Biochemist: The target is the YcgL domain-containing protein ACICU_01724 from Acinetobacter baumannii.

Target sequence: MHCDIYRSSKKDEMYIYIARPNYPDETEQADPFEKVPEAVLQAFGRATFVMHLELAPTRKLARVNVLHVLDSLQTKGFFIQMPPEGLINPNAVEPEGLRGA

Starting binder: SERELFRDLADLMRQITIIEDKKEAKALIMKVARKHGLSLDEFIKSLLRFIRRDRELSKGHKRRAFRHILLALIGEIGEEKAVRAWRELKRILQ

Structure prediction before any mutation:
Amino acid sequence: MHCDIYRSSKKDEMYIYIARPNYPDETEQADPFEKVPEAVLQAFGRATFVMHLELAPTRKLARVNVLHVLDSLQTKGFFIQMPPEGLINPNAVEPEGLRGA
Amino acid sequence: SERELFRDLADLMRQITIIEDKKEAKALIMKVARKHGLSLDEFIKSLLRFIRRDRELSKGHKRRAFRHILLALIGEIGEEKAVRAWRELKRILQ
């Protein structure tokens, strides 16, 4: 499944994935956000394109489960990725990530 | 130009935190470095210069993106350079 990913103007690291069933065809357009509820669009603000991705059940995404993304894209036509919730463990951010590599 | 480089670096910082795979991450990084004719050392220095000047990305975003970039490049630049670059990032984001 193909999707386009946009970033929020209002919140850093907030993304919306939009299904793109006509990829790679650029035959246009309806509004890509037509299936997105208005309240969500208002909270999201201006959308700026980030990247296209092809999704499959085997694809790993950095912060979200691809199966949840695929389900949302198939049933609703969009998926919202919220920014990271603050530090759940303040000590987990630190250099050990590089040293433990 | 530096303006074009910084625009591409900002885009990269946003893209790099979406994907998990280090090979895909390295491909995105190399595309920017090759486009601007940068060695990996010059790329890291330019990225640190961008991070210092940028006011749009959060500190958490900058840390997570930079960490992922260093881990994707660690086979090419080595652990010593990666640790030095990480220390410089921490100074910038204090």

Structural biologist: All structures and binding effects here are computed estimates that experiments would have to confirm.

Biochemist: How does E20M/R64K look for binding?

Structural biologist: Very poor; predicted binding deteriorates sharply. In the starting binder, loop residue Glu20 rests against the target's Lys60 and Leu61, while Arg64 in helix 4 forms a salt bridge with target Glu13 and touches target Pro84. Methionine removes a negative charge beside a lysine, and lysine offers fewer hydrogen bonds than arginine. Either could matter, but the variant cannot be placed reliably on the target. The starting design remains the running best.

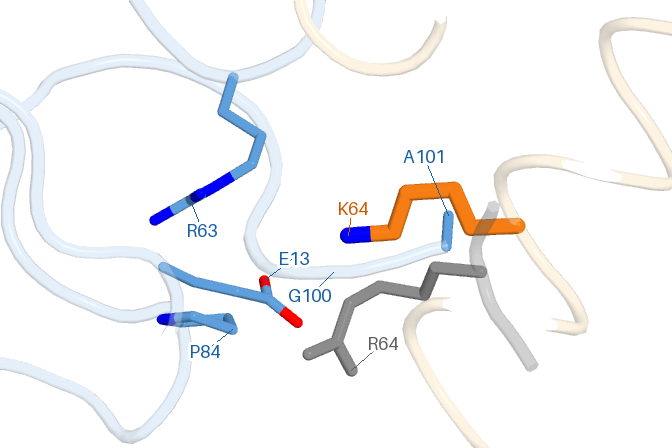
R64K near target Glu13, Arg63 and Pro84, with the old side chain in gray, the new one in orange and target residues in blue. Only one of the repeated predictions is pictured each time, with dashes for its possible hydrogen bonds; some don't hold up in repeat predictions, and the text doesn't count them.

Biochemist: Judge the R14Y/Q15M/L89A variant: does binding to the target drop?

Structural biologist: Yes, it is predicted to drop. In binder helix 1, Tyr14 replaces a positive charge near target Arg7 with a hydrogen bond to it, which looks favorable. However, Met15 loses glutamine's hydrogen bond to the backbone of target Val50, and Ala89, with no lasting target contact, might support helix 5 less well than leucine. Their effects cannot be separated, and none is kept.

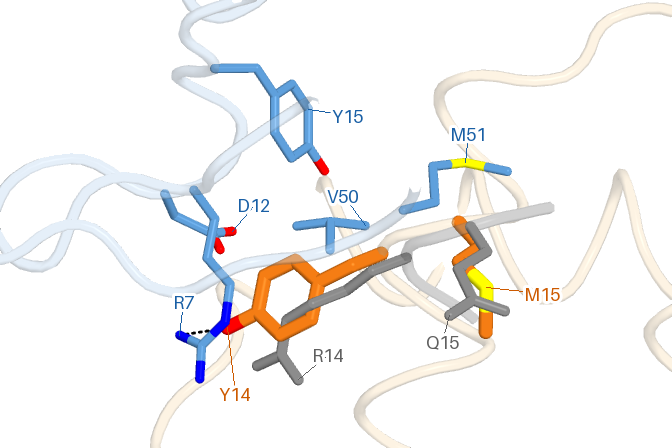
R14Y/Q15M with target Arg7, Tyr15, Val50 and Met51.

Biochemist: With R14Q, is binding tightened or loosened?

Structural biologist: Tightened, by the look of the prediction. Binder Gln14 lies against the target's Arg7, Tyr15 and Val50 and hydrogen-bonds to that tyrosine, as binder Thr17 now does too. A neutral amide probably relieves the repulsion between the arginines while still offering polar contacts. R14Q becomes the running best.

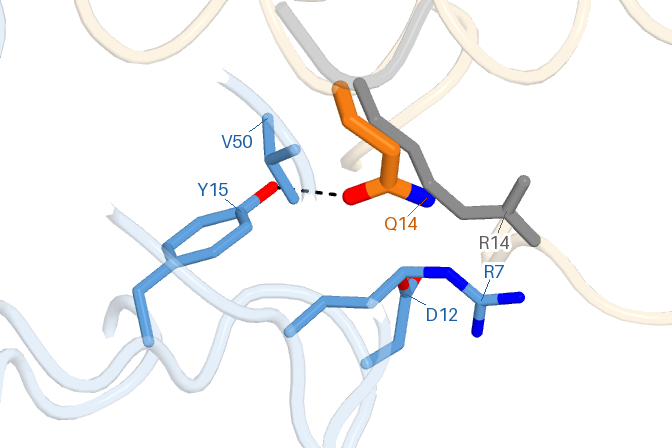
R14Q with target Arg7, Tyr15 and Val50.

Biochemist: How does T17R/H61K/L71I look?

Structural biologist: Poor, with a large fall in predicted binding. In the running best, Thr17 hydrogen-bonds to target Tyr15, His61 hydrogen-bonds to target Asp12, and Leu71 meets target Leu98. The substitutions alter side-chain shape or charge at all these sites, and no dependable complex emerges to show which matters. They are discarded.

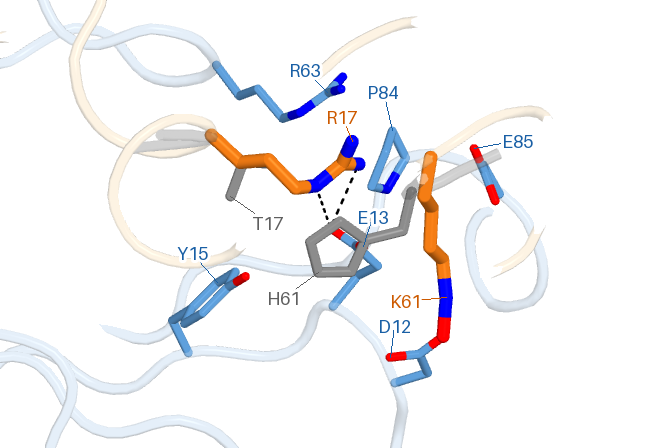
T17R/H61K with target Asp12, Glu13, Tyr15 and Arg63.

Biochemist: Judge I18M/R63M/R87Y: does binding drop?

Structural biologist: Yes, the computed drop is large. Binder Ile18 nestles among the target's Ile5, Tyr15 and Met51, and its backbone hydrogen-bonds to that of target Ala62. Met18 keeps the hydrophobic neighbors but loses that bond, so branched isoleucine may seat the end of helix 1 better. That is an inference, since binder Met63, off the interface, and Tyr87, newly bonded to the backbone of target Arg99, arrive with it. All are set aside.

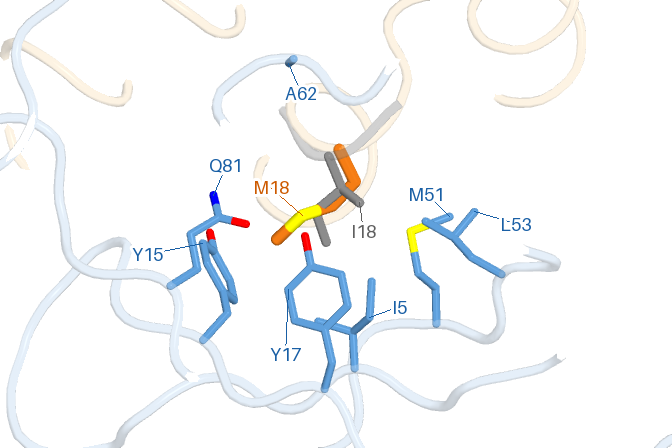
I18M with target Ile5, Tyr15, Met51 and Ala62.

Biochemist: Does Q15K/L70A tighten or loosen binding?

Structural biologist: It tightens it, according to the model. Binder Lys15 gives up the hydrogen bond to target Val50 but still lies along that residue and target Met51, as lysine's long hydrocarbon stem allows. Binder Ala70 only grazes target Leu98, which binder Arg67 now contacts, perhaps because alanine leaves room. Binder Ile19 also reaches target Met51, and binder Glu79 gains a salt bridge with target Arg99. Neither substitution is isolated, and both join R14Q in the running best.

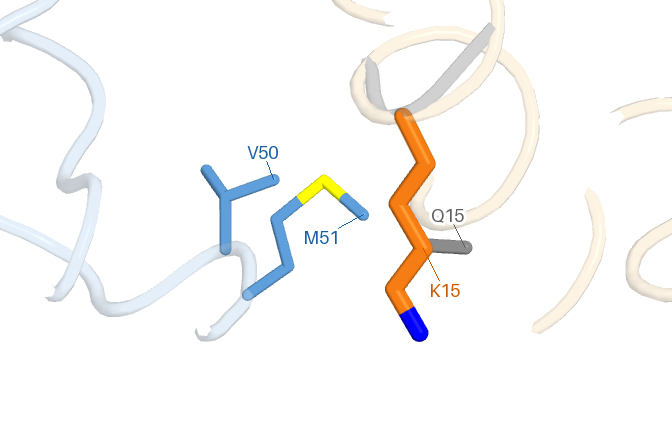
Q15K with target Val50 and Met51.

Biochemist: How does W86L look for binding?

Structural biologist: Unremarkable, with predicted binding about unchanged. Trp86 in binder helix 5 covers the target's Gly97 and Leu98 and hydrogen-bonds to the backbone of its Glu96. The smaller leucine loses all this, while binder Arg64 gains contacts with the target's Glu85 and Glu94, which may compensate. Tryptophan stays.

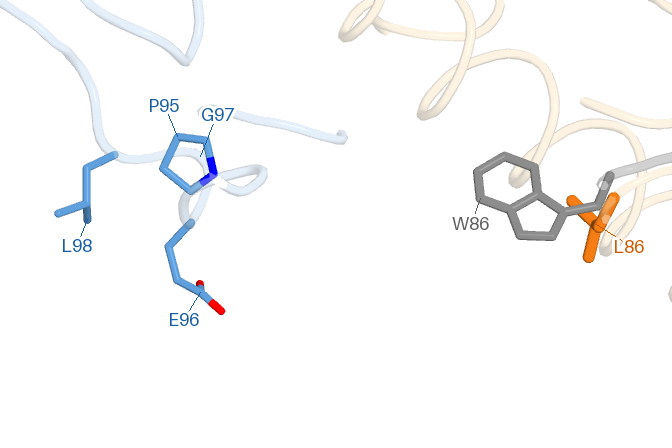
W86L with target Glu96, Gly97 and Leu98.

Biochemist: Judge Q14A/L47S/S58T: does binding drop?

Structural biologist: No, it holds steady in the prediction. Binder Ala14 touches the target's Tyr15 and Val50 but cannot make glutamine's side-chain hydrogen bond. Binder Thr58 keeps serine's hydrogen bonds to target Asp12 and fits against it more closely, while position 47 in helix 3 has no persistent target contact either way. Small losses and gains may cancel, and the running best stands.

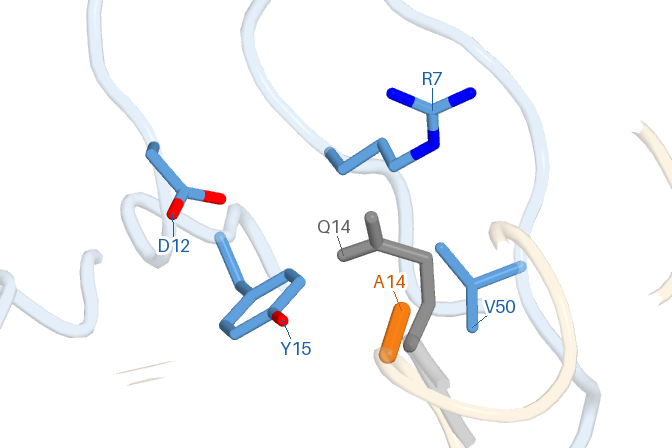
Q14A with target Arg7, Tyr15 and Val50.

Biochemist: With I19F/E20F, is binding tightened or loosened?

Structural biologist: Loosened, as modelled. In the binder loop after helix 1, Phe19 keeps target Met51 but loses target Leu53. Phe20 gains a backbone hydrogen bond with target Lys60 and trades target Leu61 for Ala62. The rings may fit this surface less well, or the acid near target Lys60 may be missed. Neither is kept.

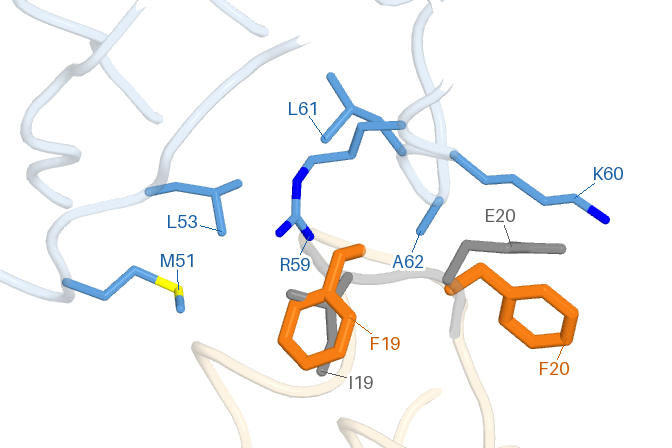
I19F/E20F with target Met51, Leu53, Lys60, Leu61 and Ala62.

Biochemist: How does K15L/R64H look?

Structural biologist: Very poor; expected binding falls steeply, and the binder's placement becomes uncertain. Beforehand, binder Lys15 lies along the target's Val50 and Met51, and binder Arg64 pairs with target Glu13. A shorter, mostly neutral histidine would struggle to keep that salt bridge. This echoes E20M/R64K, although neither variant changes Arg64 alone. The running best is unchanged.

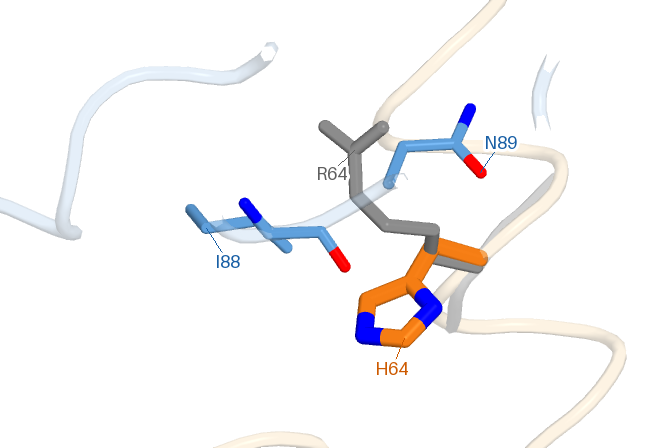
R64H with target Ile88 and Asn89, the previous binder superimposed on the new pose.

Biochemist: Judge Q14E/H61Y: does binding drop?

Structural biologist: Yes, predicted binding drops a long way, with no trustworthy arrangement of the complex. Binder Gln14 normally hydrogen-bonds to target Tyr15, and binder His61 sits against the target's Asp12 and Glu13. Glutamate might seem suited to target Arg7, but it also brings negative charge near target Asp12, and tyrosine may be too long for histidine's place. Both explanations are tentative, and both substitutions are dropped.

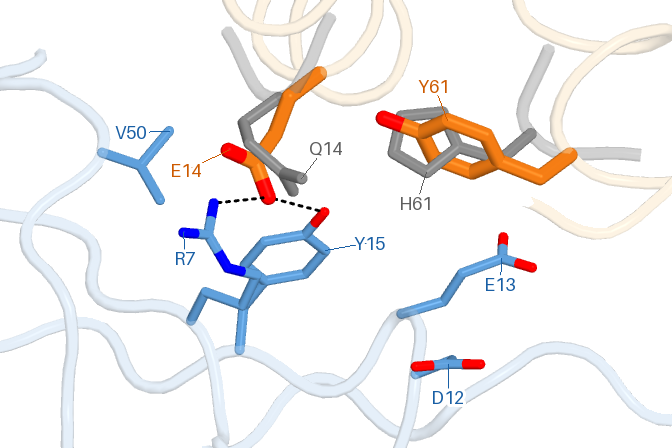
Q14E/H61Y with target Arg7, Asp12, Glu13 and Tyr15.

Biochemist: With L57M, is binding tightened or loosened?

Structural biologist: Seemingly neither, in the prediction. Leucine and methionine at this binder loop position both just brush target Asp12, so the hydrophobic swap has little to act on. Binder Ile19 slips away from target Met51 at no evident cost. The variant is not adopted.

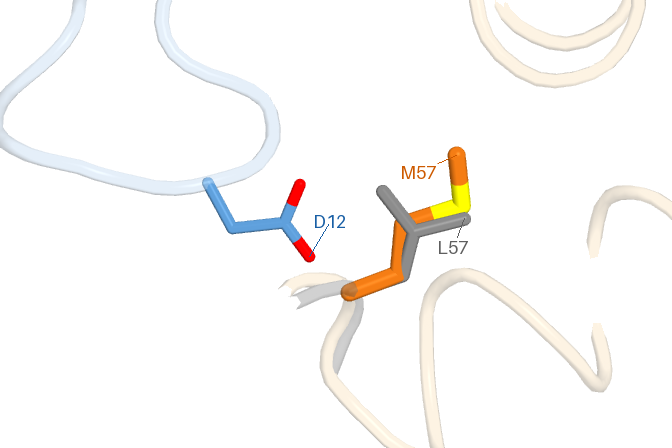
L57M with target Asp12.

Biochemist: How does Q14H/L57M look for binding?

Structural biologist: Mildly promising: predicted binding improves slightly. Binder His14 keeps the contact with target Arg7 and the hydrogen bond to target Tyr15, and now leans on that tyrosine instead of target Val50. Binder Met57 remains peripheral. Since L57M alone makes little difference, histidine is the likelier contributor, perhaps by combining a flat ring with hydrogen bonding. Both enter the running best.

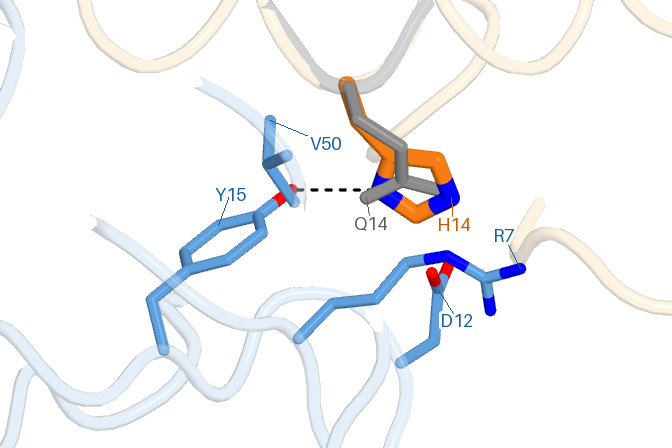
Q14H with target Arg7, Tyr15 and Val50.

Biochemist: Judge A33V/E56K: does binding drop?

Structural biologist: No, it is expected to hold steady. Position 33 in binder helix 2 makes no lasting target contact. Reversing the charge at binder position 56 might seem useful near target Asp12, but glutamate and lysine alike scarcely reach it. The running best stays as it is.

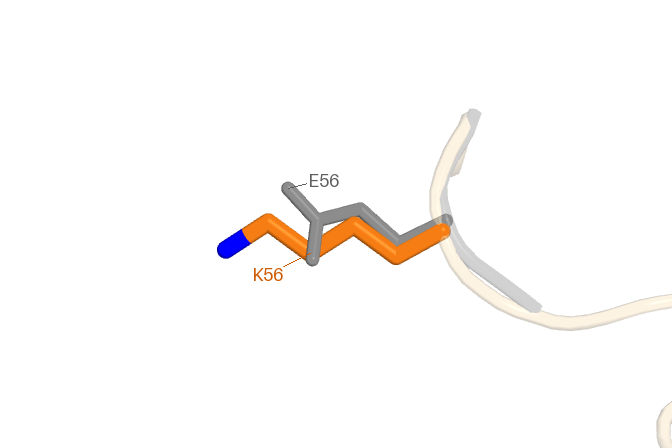
E56K, with no target residue close enough to be drawn.

Biochemist: Does H14Y/M57L/A70L tighten or loosen binding?

Structural biologist: Apparently neither; computed binding is about the same. Binder Tyr14 still lies against the target's Arg7 and Tyr15, with its hydrogen bond moving to the arginine. Binder Leu57 stays marginal, and Leu70 finds no stable target contact despite its size. Another polar ring thus seems tolerated at position 14, at least in this combination. Nothing carries forward.

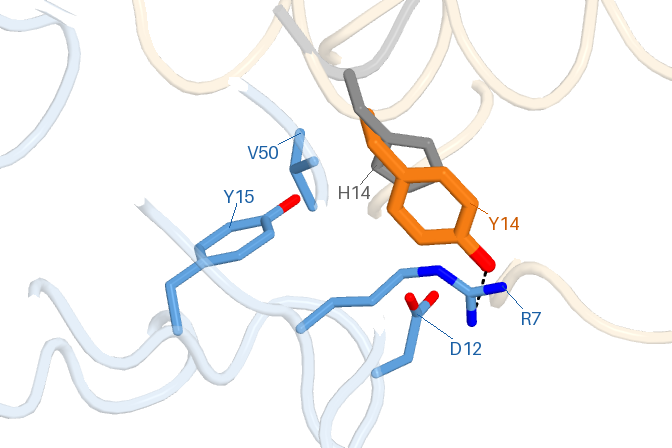
H14Y with target Arg7 and Tyr15.

Biochemist: How does E56K/S58T/L89M look?

Structural biologist: Modestly promising, with a slight predicted gain. Binder Thr58 preserves the hydrogen bonds to target Asp12 and adds close contact, plausibly through its extra methyl group. Binder Lys56 hardly reaches that aspartate, Met89 stays off the interface, and binder Arg63 gains a hydrogen bond to the backbone of target Pro95. E56K and S58T each appear in earlier neutral combinations, so the contacts do not settle the credit. All three join the running best.

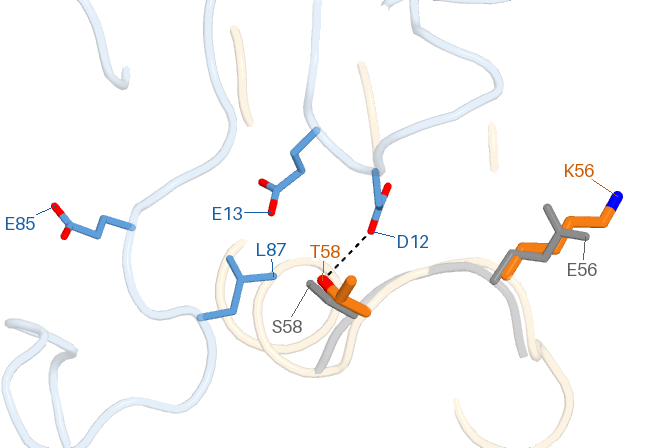
S58T/E56K with target Asp12, Glu13, Glu85 and Leu87.

Biochemist: Judge T17N/W86H: does binding drop?

Structural biologist: No, modelled binding stays level. Where binder Thr17 only skims the surface, Asn17 hydrogen-bonds to the target's Glu13, Tyr15, Arg63 and Gln81. Binder His86 still covers the target's Gly97 and Leu98, but binder Glu79 loses its salt bridge with target Arg99. Such losses, or the cost of stripping water from polar groups, may offset the new bonds. Neither substitution is retained.

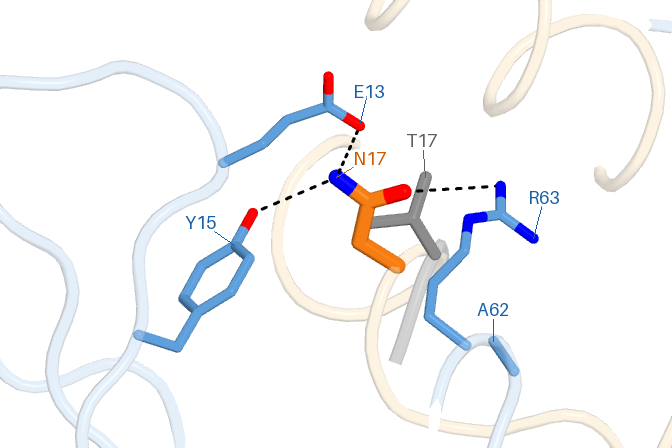
T17N with target Glu13, Tyr15, Ala62 and Arg63.

Biochemist: With T17V/E20F/T58F, is binding tightened or loosened?

Structural biologist: Greatly loosened, by the look of the model. Binder Phe58 keeps the backbone bond to target Asp12 and reaches target Leu87, but lacks threonine's hydrogen-bonding hydroxyl. Binder Phe20 adds contact with target Ala62 while removing the charge beside target Lys60. Binder Val17 settles against target Tyr15, as binder His14 loses its side-chain contacts there and binder Ile18 loses target Met51. The added hydrophobic surface seems not to repay these losses, and the variant is rejected.

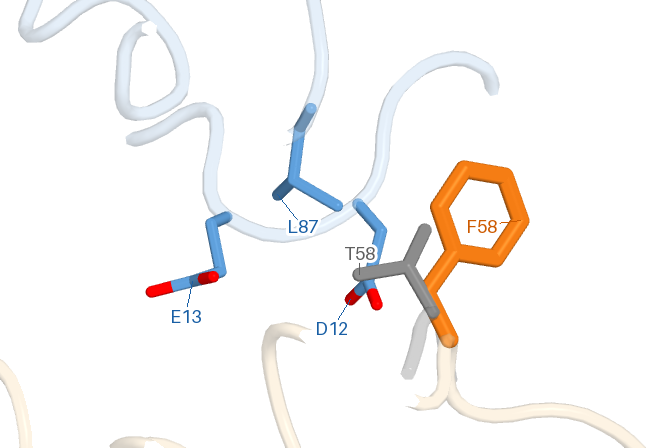
T58F with target Asp12, Glu13 and Leu87.

Biochemist: Which design is best overall?

Structural biologist: The one carrying R14H/Q15K/E56K/L57M/S58T/L70A/L89M. It is predicted to bind far better than the start, with a confidently modelled interface.

Its sequence is: SERELFRDLADLMHKITIIEDKKEAKALIMKVARKHGLSLDEFIKSLLRFIRRDRKMTKGHKRRAFRHIALALIGEIGEEKAVRAWREMKRILQ

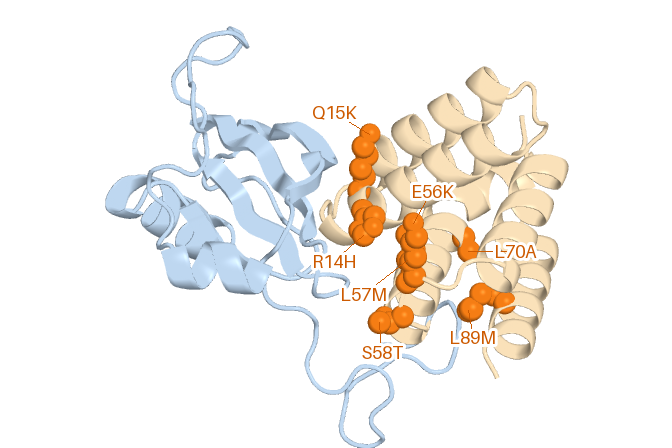
The whole final complex, with the target in pale blue, the binder in pale orange and side chains that differ from the start as orange spheres.

Biochemist: What does this target want from a binder?

Structural biologist: The predictions favor branched hydrophobic side chains, binder Ile18 and Ile19, against the target's strand residues Ile5, Tyr15, Met51 and Leu53. Beside them, binder position 14 does best with a largely neutral hydrogen-bonding residue, histidine or glutamine, facing the target's Arg7 and Tyr15. Replacing arginine there with glutamine is the clearest single gain. Binder Lys15 and Ala70 are favored as a pair.

Around that patch, they favor matched polar groups: binder Glu20 and Glu24 by the target's Lys60 and Arg59, a small hydroxyl residue at binder position 58 on target Asp12, and binder His61 and Arg64 at the target's Asp12 and Glu13. Binder Arg67, Leu71 and Trp86 meet target Leu98, though position 86 tolerates change, as do the peripheral positions 56 and 57.

They argue against phenylalanine at binder positions 19, 20 and 58, and against replacing binder Ile18, Glu20, His61 or Arg64. Those warnings come from combined substitutions, so each position's share remains uncertain.